# Reshaping an antibody interface against SoxS

## The starting interface

The starting design was an antibody Fv, a pair of heavy-chain and light-chain variable domains, set against a largely helical segment of the regulatory protein SoxS from Enterobacterales. Every structure here was predicted and every outcome deduced from those predictions, with nothing measured.

Target: MINKKEIIDDLIVWIEGNIENRLDIDTLAKKSGYSKWHLQRVFYTCTGTKIGNFIREMKLSHAANLLLKQKSQ

Starting design: VH: EVQLVESGGGLVQPDGSLRLSCAVSGYSINSYAAMNWIRQTPGKGLEWVASVTYYGITKYNPSVKGRITISRDGSKNTFYLQMNSLRAEDTAVYYCAKLLVINGHMVPAVWGQGTLVTVSS VL: DIQLTQSPSSLSASVGDRVTITCRASKSVFYFGADSLNWYQQKPGRAPKLLIYAASNLQSGVPSRFSGSGSGTHFTLTISSLQPEDFATYYCQQNVARRITFGQGTKVEIK

Computed backbone of the complex, before any changes:
């Protein structure tokens, strides 16, 4: 049986691999097999962070890394 | 043109230790943090050893748990596999393999060429 | 853990032959909305090369003579017309919850 923490860990890996794409809650819910409401609760329980804030921070971190690559090129 | 290059293999005595490296080029592991170590025994099949993901979340094959540690150093763009208390059964070619998301599917798609670890009996 | 069993373990074939390899999983590999079952080709001294991902999707750069099918617990890799470069060992692989396992391999040898 796959527990909720494993599902959330895998969702994070999936988000990482799709960070340049649109990542709305409907898409993430469908991918995880959770409803939108349940996904938000489980994500917060597992990570201590709301999923929307997590994605925003990850996109900001990704954008910062792209700027550093552009400067070094 | 992502490239993965494993190193650090060699001959080691039973109960010894070895640290394998997976040097990454073509992207920053600070941005794409997931990595897997997979080993292959000579003349036998493939066995997953360990993985690390974003935030340093790790998973280990139960057969190696407690003896093997996966880690990474973003400043050197390198993943590591620390192997302790080595046994004859750990003799294998060790690969790092990068998960890609291809059309929405997580797949171990990019592999290094491997590094041989031989544990003498 | 999900165990993968391939059949046959080895086969001999001639150039131009149609080759079929099967992979049976001890449990469903359906995960994150798809069958998490991949196929690799490996030649001696080389790392595995991805051929098919998520049961039936052809990886970029892989010849169209390779195809995959199946769902749940039963999967098939087919080579429609075997070429000299296709003599290799083939592995199925699943990564449900990133608990990766592989089949034991199928060696395809020249007749």
């Amino acid at each position: 049986m796959i527990n909720k923490k494993e599902i959330i860990d895998d969702l994070i890996v999936w988000i990482e691999g799709n960070i340049e794409n649109r990542l709305d809650i409907d898409t993430l819910a469908k991918k995880s097999g959770y409803s939108k409401w349940h996904l938000q609760r489980v994500f917060y329980t597992c990570t201590g962070t709301k999923i929307g804030n997590f994605i925003r921070e990850m996109k900001l971190s990704h954008a910062a890394n792209l700027l550093l690559k552009q400067k070094s090129q | 043109e992502v490239q993965l290059v494993e190193s650090g293999g060699g001959l080691v005595q039973p109960d010894g230790s070895l640290r394998l490296s997976c040097a990454v080029s073509g992207y920053s592991i600070n941005s794409y943090a997931a990595m897997n170590w997979i080993r292959q025994t000579p003349g036998k099949g493939l066995e997953w050893v360990a993985s690390v993901t974003y935030y340093g979340i790790t998973k280990y094959n139960p057969s190696v748990k407690g003896r093997i540690t996966i880690s990474r150093d973003g400043s050197k763009n390198t993943f590591y596999l620390q192997m302790n208390s080595l046994r004859a059964e750990d003799t294998a070619v060790y690969y790092c393999a990068k998960l890609l998301v291809i059309n929405g599917h997580m797949v171990p798609a990019v592999w290094g060429q491997g590094t041989l670890v031989t544990v003498s009996s | 853990d999900i165990q993968l069993t391939q059949s046959p373990s080895s086969l001999s074939a001639s150039v131009g032959d149609r080759v079929t390899i099967t992979c049976r999983a001890s449990k469903s590999v359906f995960y994150f909305g798809a069958d998490s079952l991949n196929w690799y080709q490996q030649k001696p001294g080389r790392a595995p090369k991805l051929l098919i991902y998520a049961a039936s999707n052809l990886q970029s750069g892989v010849p169209s003579r390779f195809s995959g099918s199946g769902s749940g617990t039963h999967f098939t890799l087919t080579i429609s017309s075997l070429q000299p470069e296709d003599f290799a060992t083939y592995y199925c692989q699943q990564n449900v919850a990133r608990r990766i396992t592989f089949g034991q391999g199928t060696k395809v040898e020249i007749k």

Numbering runs sequentially along each chain and follows no antibody scheme.

The Fv lay mainly along the target's first helix. At its acidic end, heavy-chain K59 and light-chain R99 formed salt bridges with target E6, and light-chain R98 with target D10. Light-chain Y31 and F32 also touched D10. Further along, heavy-chain T53, V101 and M106 covered target V13, W14 and G17, while CDR-H1 and CDR-H2 reached across to target F54, M58, H62 and N65.

## The aromatic residues of CDR-L1, CDR-H1 and CDR-H2

Heavy-chain N30T + Y55L + V101H + light-chain Y31N ranked far lower than the start. Heavy-chain N30 had made no steady contact, but Y55 had rested on target F54 and V101 on target W14 and G17, while light-chain Y31 had met target I2 and D10. The mutant could not be placed reliably, so loss of nonpolar packing was only a possible cause.

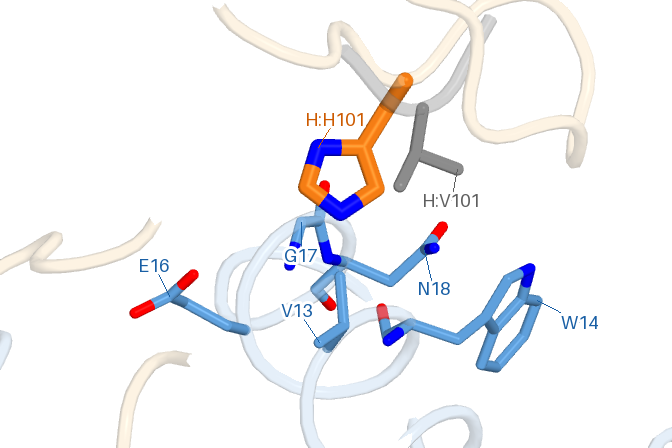
Heavy-chain V101H laid onto the earlier pose near target W14 and G17, with the old side chain gray, the new one orange and target residues blue. Here and below, any dashes link polar atoms that lie close in one sampled model; only those that persist from model to model count as bonds in the text.

With heavy-chain Y32L + Y55F + G104L + light-chain Y31E, predicted affinity fell steeply, and no dependable pose emerged. Heavy-chain Y32 had lain against target E16 and H62, and the heavy-chain G104 backbone had hydrogen-bonded to target W14 and K31. The light-chain glutamate replaced a partner of target D10 with a like charge, which may have been repelled.

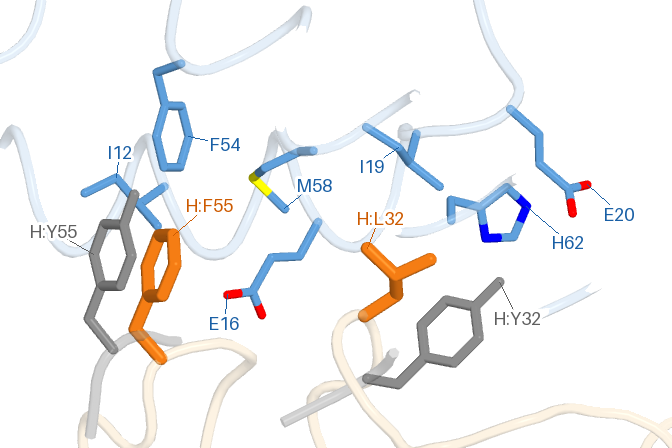
Heavy-chain Y32L + Y55F, with target E16, F54, M58 and H62.

Heavy-chain T53D + light-chain F32Y was strongly disfavored by the calculation. The threonine had touched target V13, and the phenylalanine target D10, L11 and K31. A carboxylate beside valine and a hydroxyl near leucine could both be costly to bury, although the new pose was too uncertain to show this.

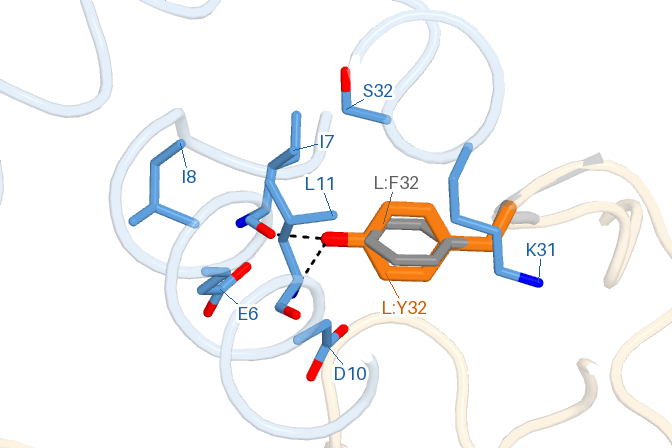
Light-chain F32Y among target I7, D10, L11 and K31.

Heavy-chain Y54R + light-chain F32D was much less likely to bind, by the model. Charges replaced one ring on target M58 and another beside target D10 and L11. The aspartate plausibly gave up packing and repelled D10, but there was no trustworthy complex to inspect.

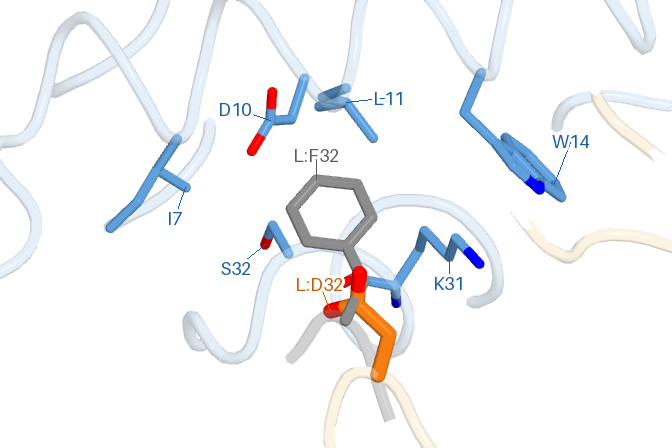
Light-chain F32D beside target D10, L11, W14 and K31.

For heavy-chain Y32D + light-chain Y31L, predicted affinity was far lower, leaving the start as the running best. The mutant's placement was unresolved. Judging from the old contacts, aspartate would have faced the like charge of target E16, and leucine lacked the hydroxyl with which tyrosine could bond to target D10.

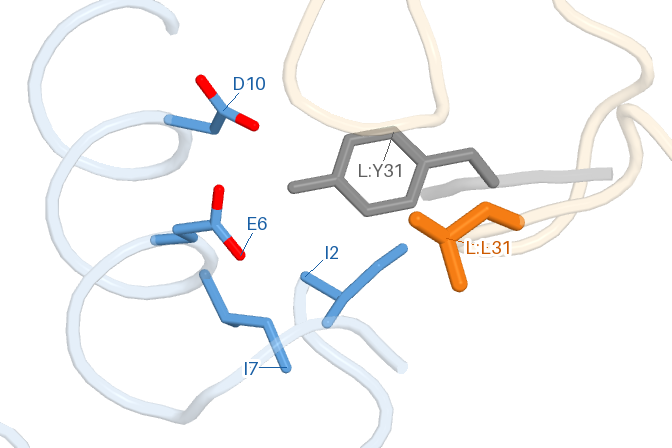
Light-chain Y31L laid onto the earlier pose, with target I2, E6, I7 and D10.

## The loops facing target K31 and K69

Heavy-chain I29K + light-chain F32L ranked higher and became the running best. The lysine reached target K69, whereas isoleucine had lacked a steady partner. Leucine kept the packing on target D10, L11 and K31 and added a backbone hydrogen bond to K31, perhaps because a smaller side chain let the loop settle closer.

Meanwhile, heavy-chain S31, Y32 and Y54 lost contacts with target N65, H62 and M58, respectively. A design can thus rank higher while giving up some contacts.

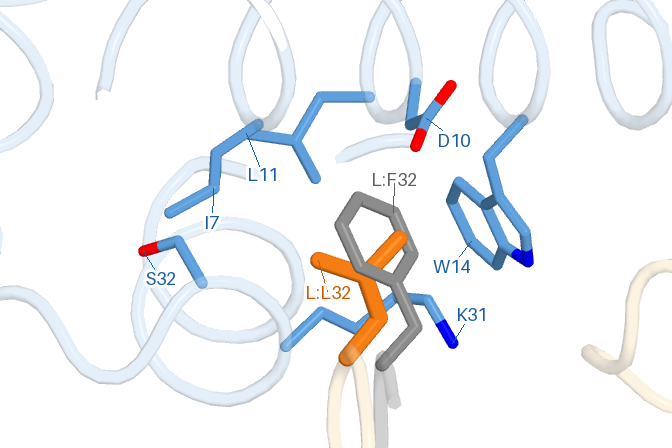
Light-chain F32L, with target D10, L11 and K31.

With heavy-chain S31L + Y55R + G104Y + light-chain S36Q, predicted affinity rose, and all four were carried forward. The leucine gained contact with target K69. Heavy-chain position 55 shifted from target E16 and M58 to I12 and E16, bringing positive charge near an acid. The new tyrosine kept glycine's backbone bonds and added packing on target W14 and N18, while light-chain position 36 stayed out of steady contact. No one substitution could be credited.

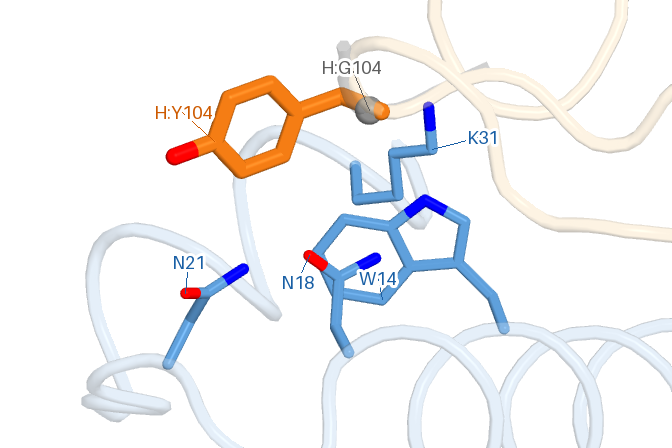
Heavy-chain G104Y near target W14, N18, N21 and K31.

## CDR-H2 and the acidic end of the helix

Heavy-chain A33S + K59L ranked lower than the running best. Neither alanine nor serine steadily touched the target in this background, but leucine removed the salt bridge to target E6. That loss was the likelier cause, and a new hydrogen bond from heavy-chain Y32 to target H62 apparently did not compensate.

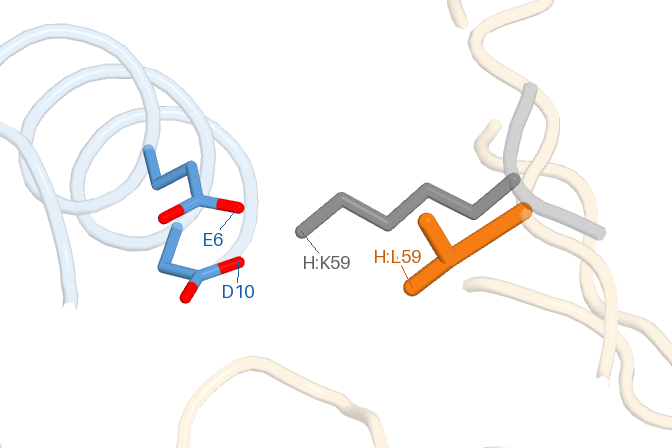
Heavy-chain K59L, with target E6 and D10.

Heavy-chain I57R + K59L was disfavored by the calculation. Isoleucine had simply rested on target D9, and arginine added both a salt bridge and a hydrogen bond to that residue's backbone. Leucine again lost target E6, suggesting that a charge pair gained at one acid need not repay one lost at another.

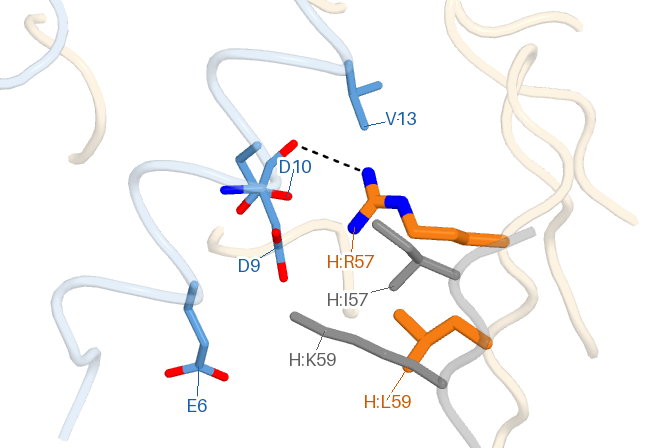
Heavy-chain I57R + K59L along target E6, D9, D10 and V13.

## CDR-H3 and CDR-L1 around target W14 and K31

Heavy-chain L31I + Y104G + P108I was more likely to bind, by the model, and became the running best. Heavy-chain position 31 let go of target K69, and position 108 had no steady contact before or after. Restoring glycine removed packing on target W14 and N18 but preserved the backbone bonds to W14 and K31. Elsewhere, heavy-chain Y32 gained a hydrogen bond to target H62. These contacts explained little of the gain, which may have involved loop shape.

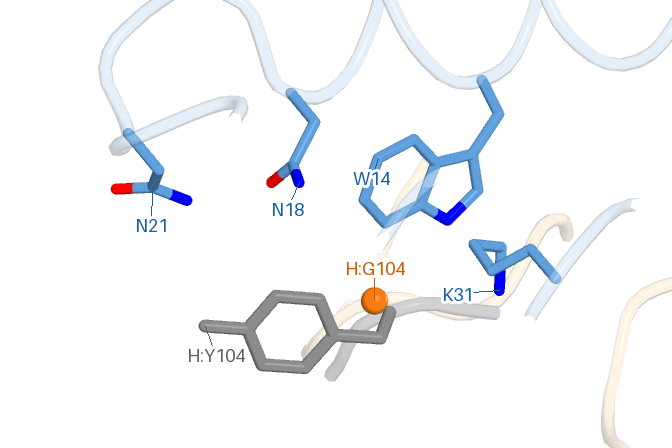
Heavy-chain Y104G beside target W14, N18, N21 and K31.

After heavy-chain L99A + V101R + G104D + light-chain L32M, predicted affinity fell. Alanine lost a marginal contact with target V13. Arginine traded packing on target W14 for hydrogen bonds to G17 and N18, aspartate formed a salt bridge with target K31, and methionine touched target L11 instead of D10. Heavy-chain R55 gained a salt bridge with target E16, but heavy-chain Y32 lost target I19 and H62. The added polar contacts may not have repaid the lost packing and the cost of shedding water.

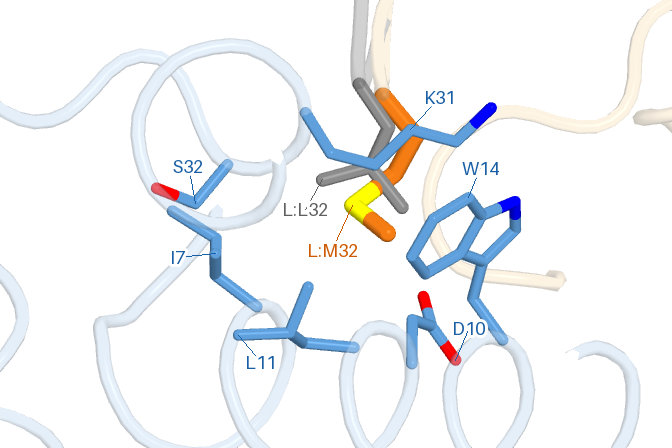
Light-chain L32M among target D10, L11, W14 and K31.

Heavy-chain K59L + G104Y + light-chain L32F ranked far below the running best. Tyrosine added packing on target W14, and phenylalanine on target I7 and L11. However, heavy-chain position 59 lost its salt bridge to target E6, and light-chain position 32 its backbone bond to target K31. More ring surface seemed a poor exchange for those interactions.

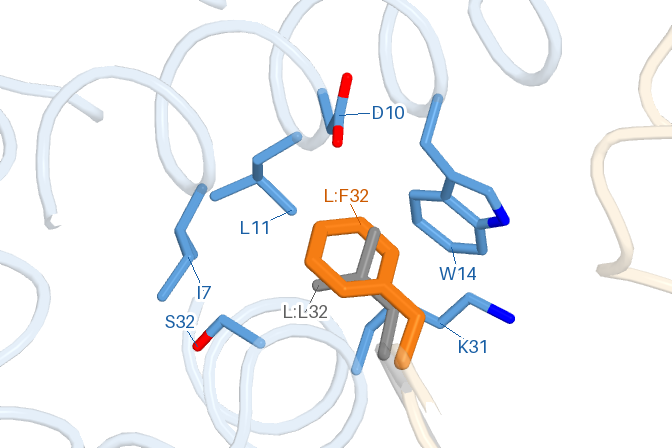
Light-chain L32F, with target I7, D10, L11 and K31.

For heavy-chain R55Y + M106I + light-chain L32Y + R98N, predicted affinity was much lower. Heavy-chain R55 had touched target E16 and F54, and the methionine had covered target V13 and W14. Light-chain L32 and R98 had both engaged target D10, the latter through a salt bridge that asparagine cannot form. With no reliable pose, the damage could not be assigned.

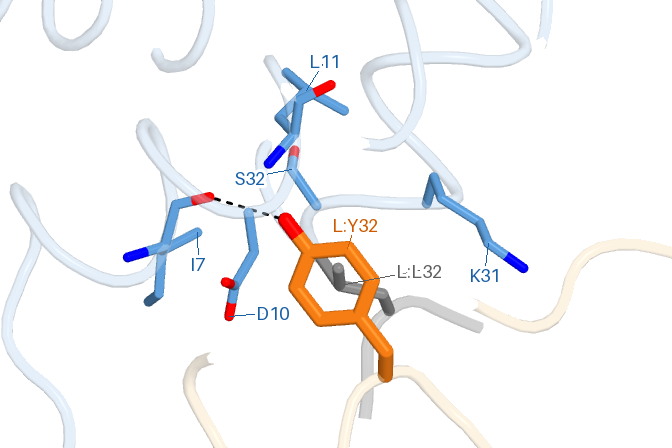
Light-chain L32Y near target I7, D10, L11 and K31.

Heavy-chain I57R + G104Y + light-chain L32F was less likely to bind, by the model. Arginine paired with target D9 and tyrosine lay against target W14, while phenylalanine again packed more broadly but lacked the backbone bond to target K31. The drop was smaller than when the same two aromatics accompanied heavy-chain K59L, consistent with a benefit from keeping the lysine, adding the arginine, or both.

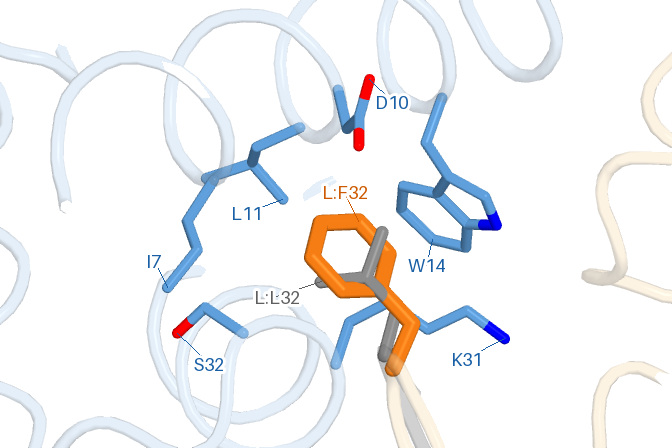
Light-chain L32F beside target I7, L11, W14 and K31.

Heavy-chain Y32S + light-chain L32W was heavily disfavored by the calculation. The tyrosine had spanned target E16, I19 and H62 and hydrogen-bonded to H62 and N65, whereas serine kept only E16. Heavy-chain Y54 also lost target E16. Tryptophan reached target L11 and W14 but gave up the backbone bond to K31. Either substitution could have driven the fall.

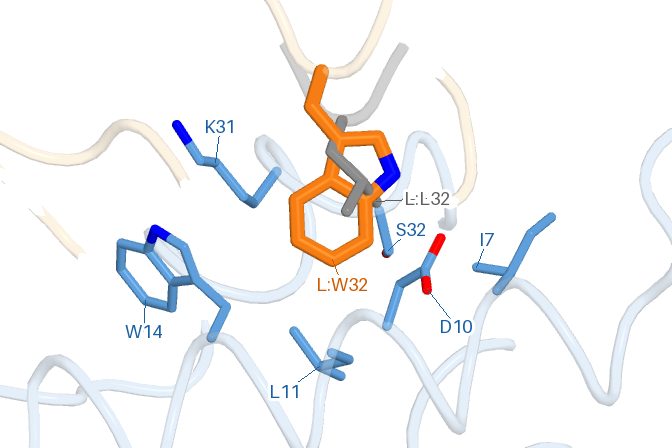
Light-chain L32W, with target D10, L11, W14 and K31.

## CDR-L3 and the target's N-terminus

With heavy-chain G104Y + light-chain A97F, predicted affinity was lower. The tyrosine added its usual contact with target W14. Alanine had sat against target I2, but phenylalanine met N3, E6 and I7 instead, and light-chain Y31 lost I2 as well. The larger side chain may have disturbed the fit around the target's N-terminus.

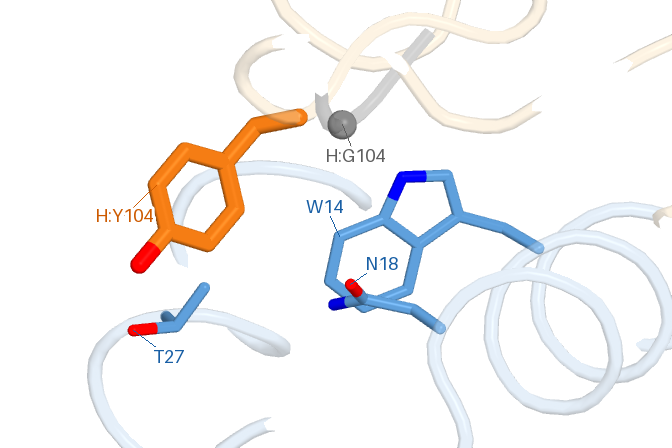
Heavy-chain G104Y near target W14, N18 and T27.

Heavy-chain Y32N + I57V + light-chain Y31N + A97G ranked about level with the running best and was not carried forward. Both heavy-chain positions lost their steady contacts. Light-chain N31 still touched target I2 and bonded to D10, and glycine exchanged packing on I2 for a backbone bond to D10.

Elsewhere, heavy-chain I31 gained target G17 and E20, and heavy-chain T53 left target V13 to bond with E16. The heavy-chain K59 salt bridge and the light-chain L32 backbone bond both disappeared. The gains may have balanced these losses, so neither interaction appeared indispensable.

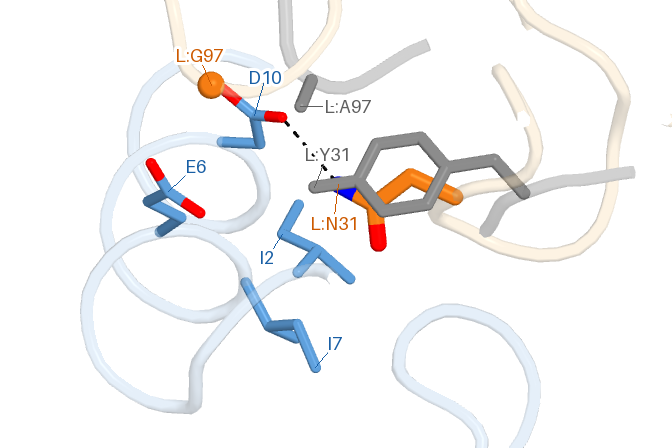
Light-chain Y31N + A97G, with target I2, E6, I7 and D10.

## The whole interface

The best design overall came from the heavy-chain L31I + Y104G + P108I mutant. Relative to the start it carried heavy-chain I29K + S31I + Y55R + P108I + light-chain F32L + S36Q. It ranked far higher than the start, and its interface was confidently predicted.

Final design: VH: EVQLVESGGGLVQPDGSLRLSCAVSGYSKNIYAAMNWIRQTPGKGLEWVASVTYRGITKYNPSVKGRITISRDGSKNTFYLQMNSLRAEDTAVYYCAKLLVINGHMVIAVWGQGTLVTVSS VL: DIQLTQSPSSLSASVGDRVTITCRASKSVFYLGADQLNWYQQKPGRAPKLLIYAASNLQSGVPSRFSGSGSGTHFTLTISSLQPEDFATYYCQQNVARRITFGQGTKVEIK

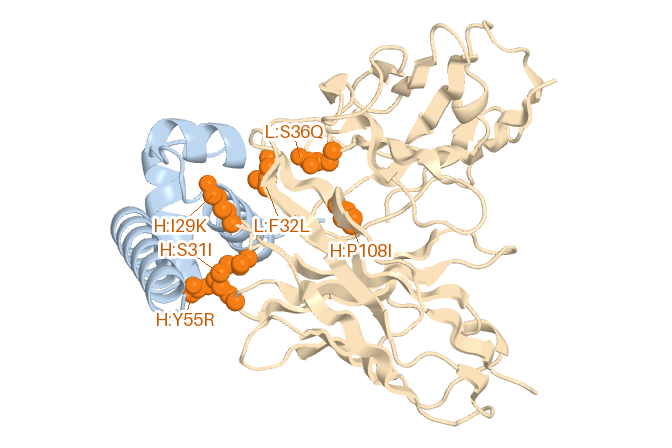
The final complex, with the target pale blue, the binder pale orange and side chains that differ from the start as orange spheres.

The predictions favored positive side chains opposite the target's acids: heavy-chain K59 and light-chain R99 at E6, light-chain R98 at D10, and heavy-chain K29 at E20. Between these, uncharged heavy-chain T53, V101 and M106 covered target V13, W14 and G17. Heavy-chain position 104 held target W14 and K31 through its backbone, so glycine sufficed.

At the flanks, the calculation favored leucine at light-chain position 32, against target D10 and K31, and a small residue at light-chain position 97, near target I2. Light-chain Y31 supplied a hydrogen bond to target D10, and heavy-chain Y32 linked target E16 and I19 with H62 and N65, although one rearranged interface tolerated asparagine at both.

The predictions argued against aromatics at light-chain position 32, leucine at heavy-chain position 59, and new acids facing target D10, V13 or E16. Because every mutant combined substitutions, these were trends across designs, and added contacts alone did not guarantee higher predicted affinity.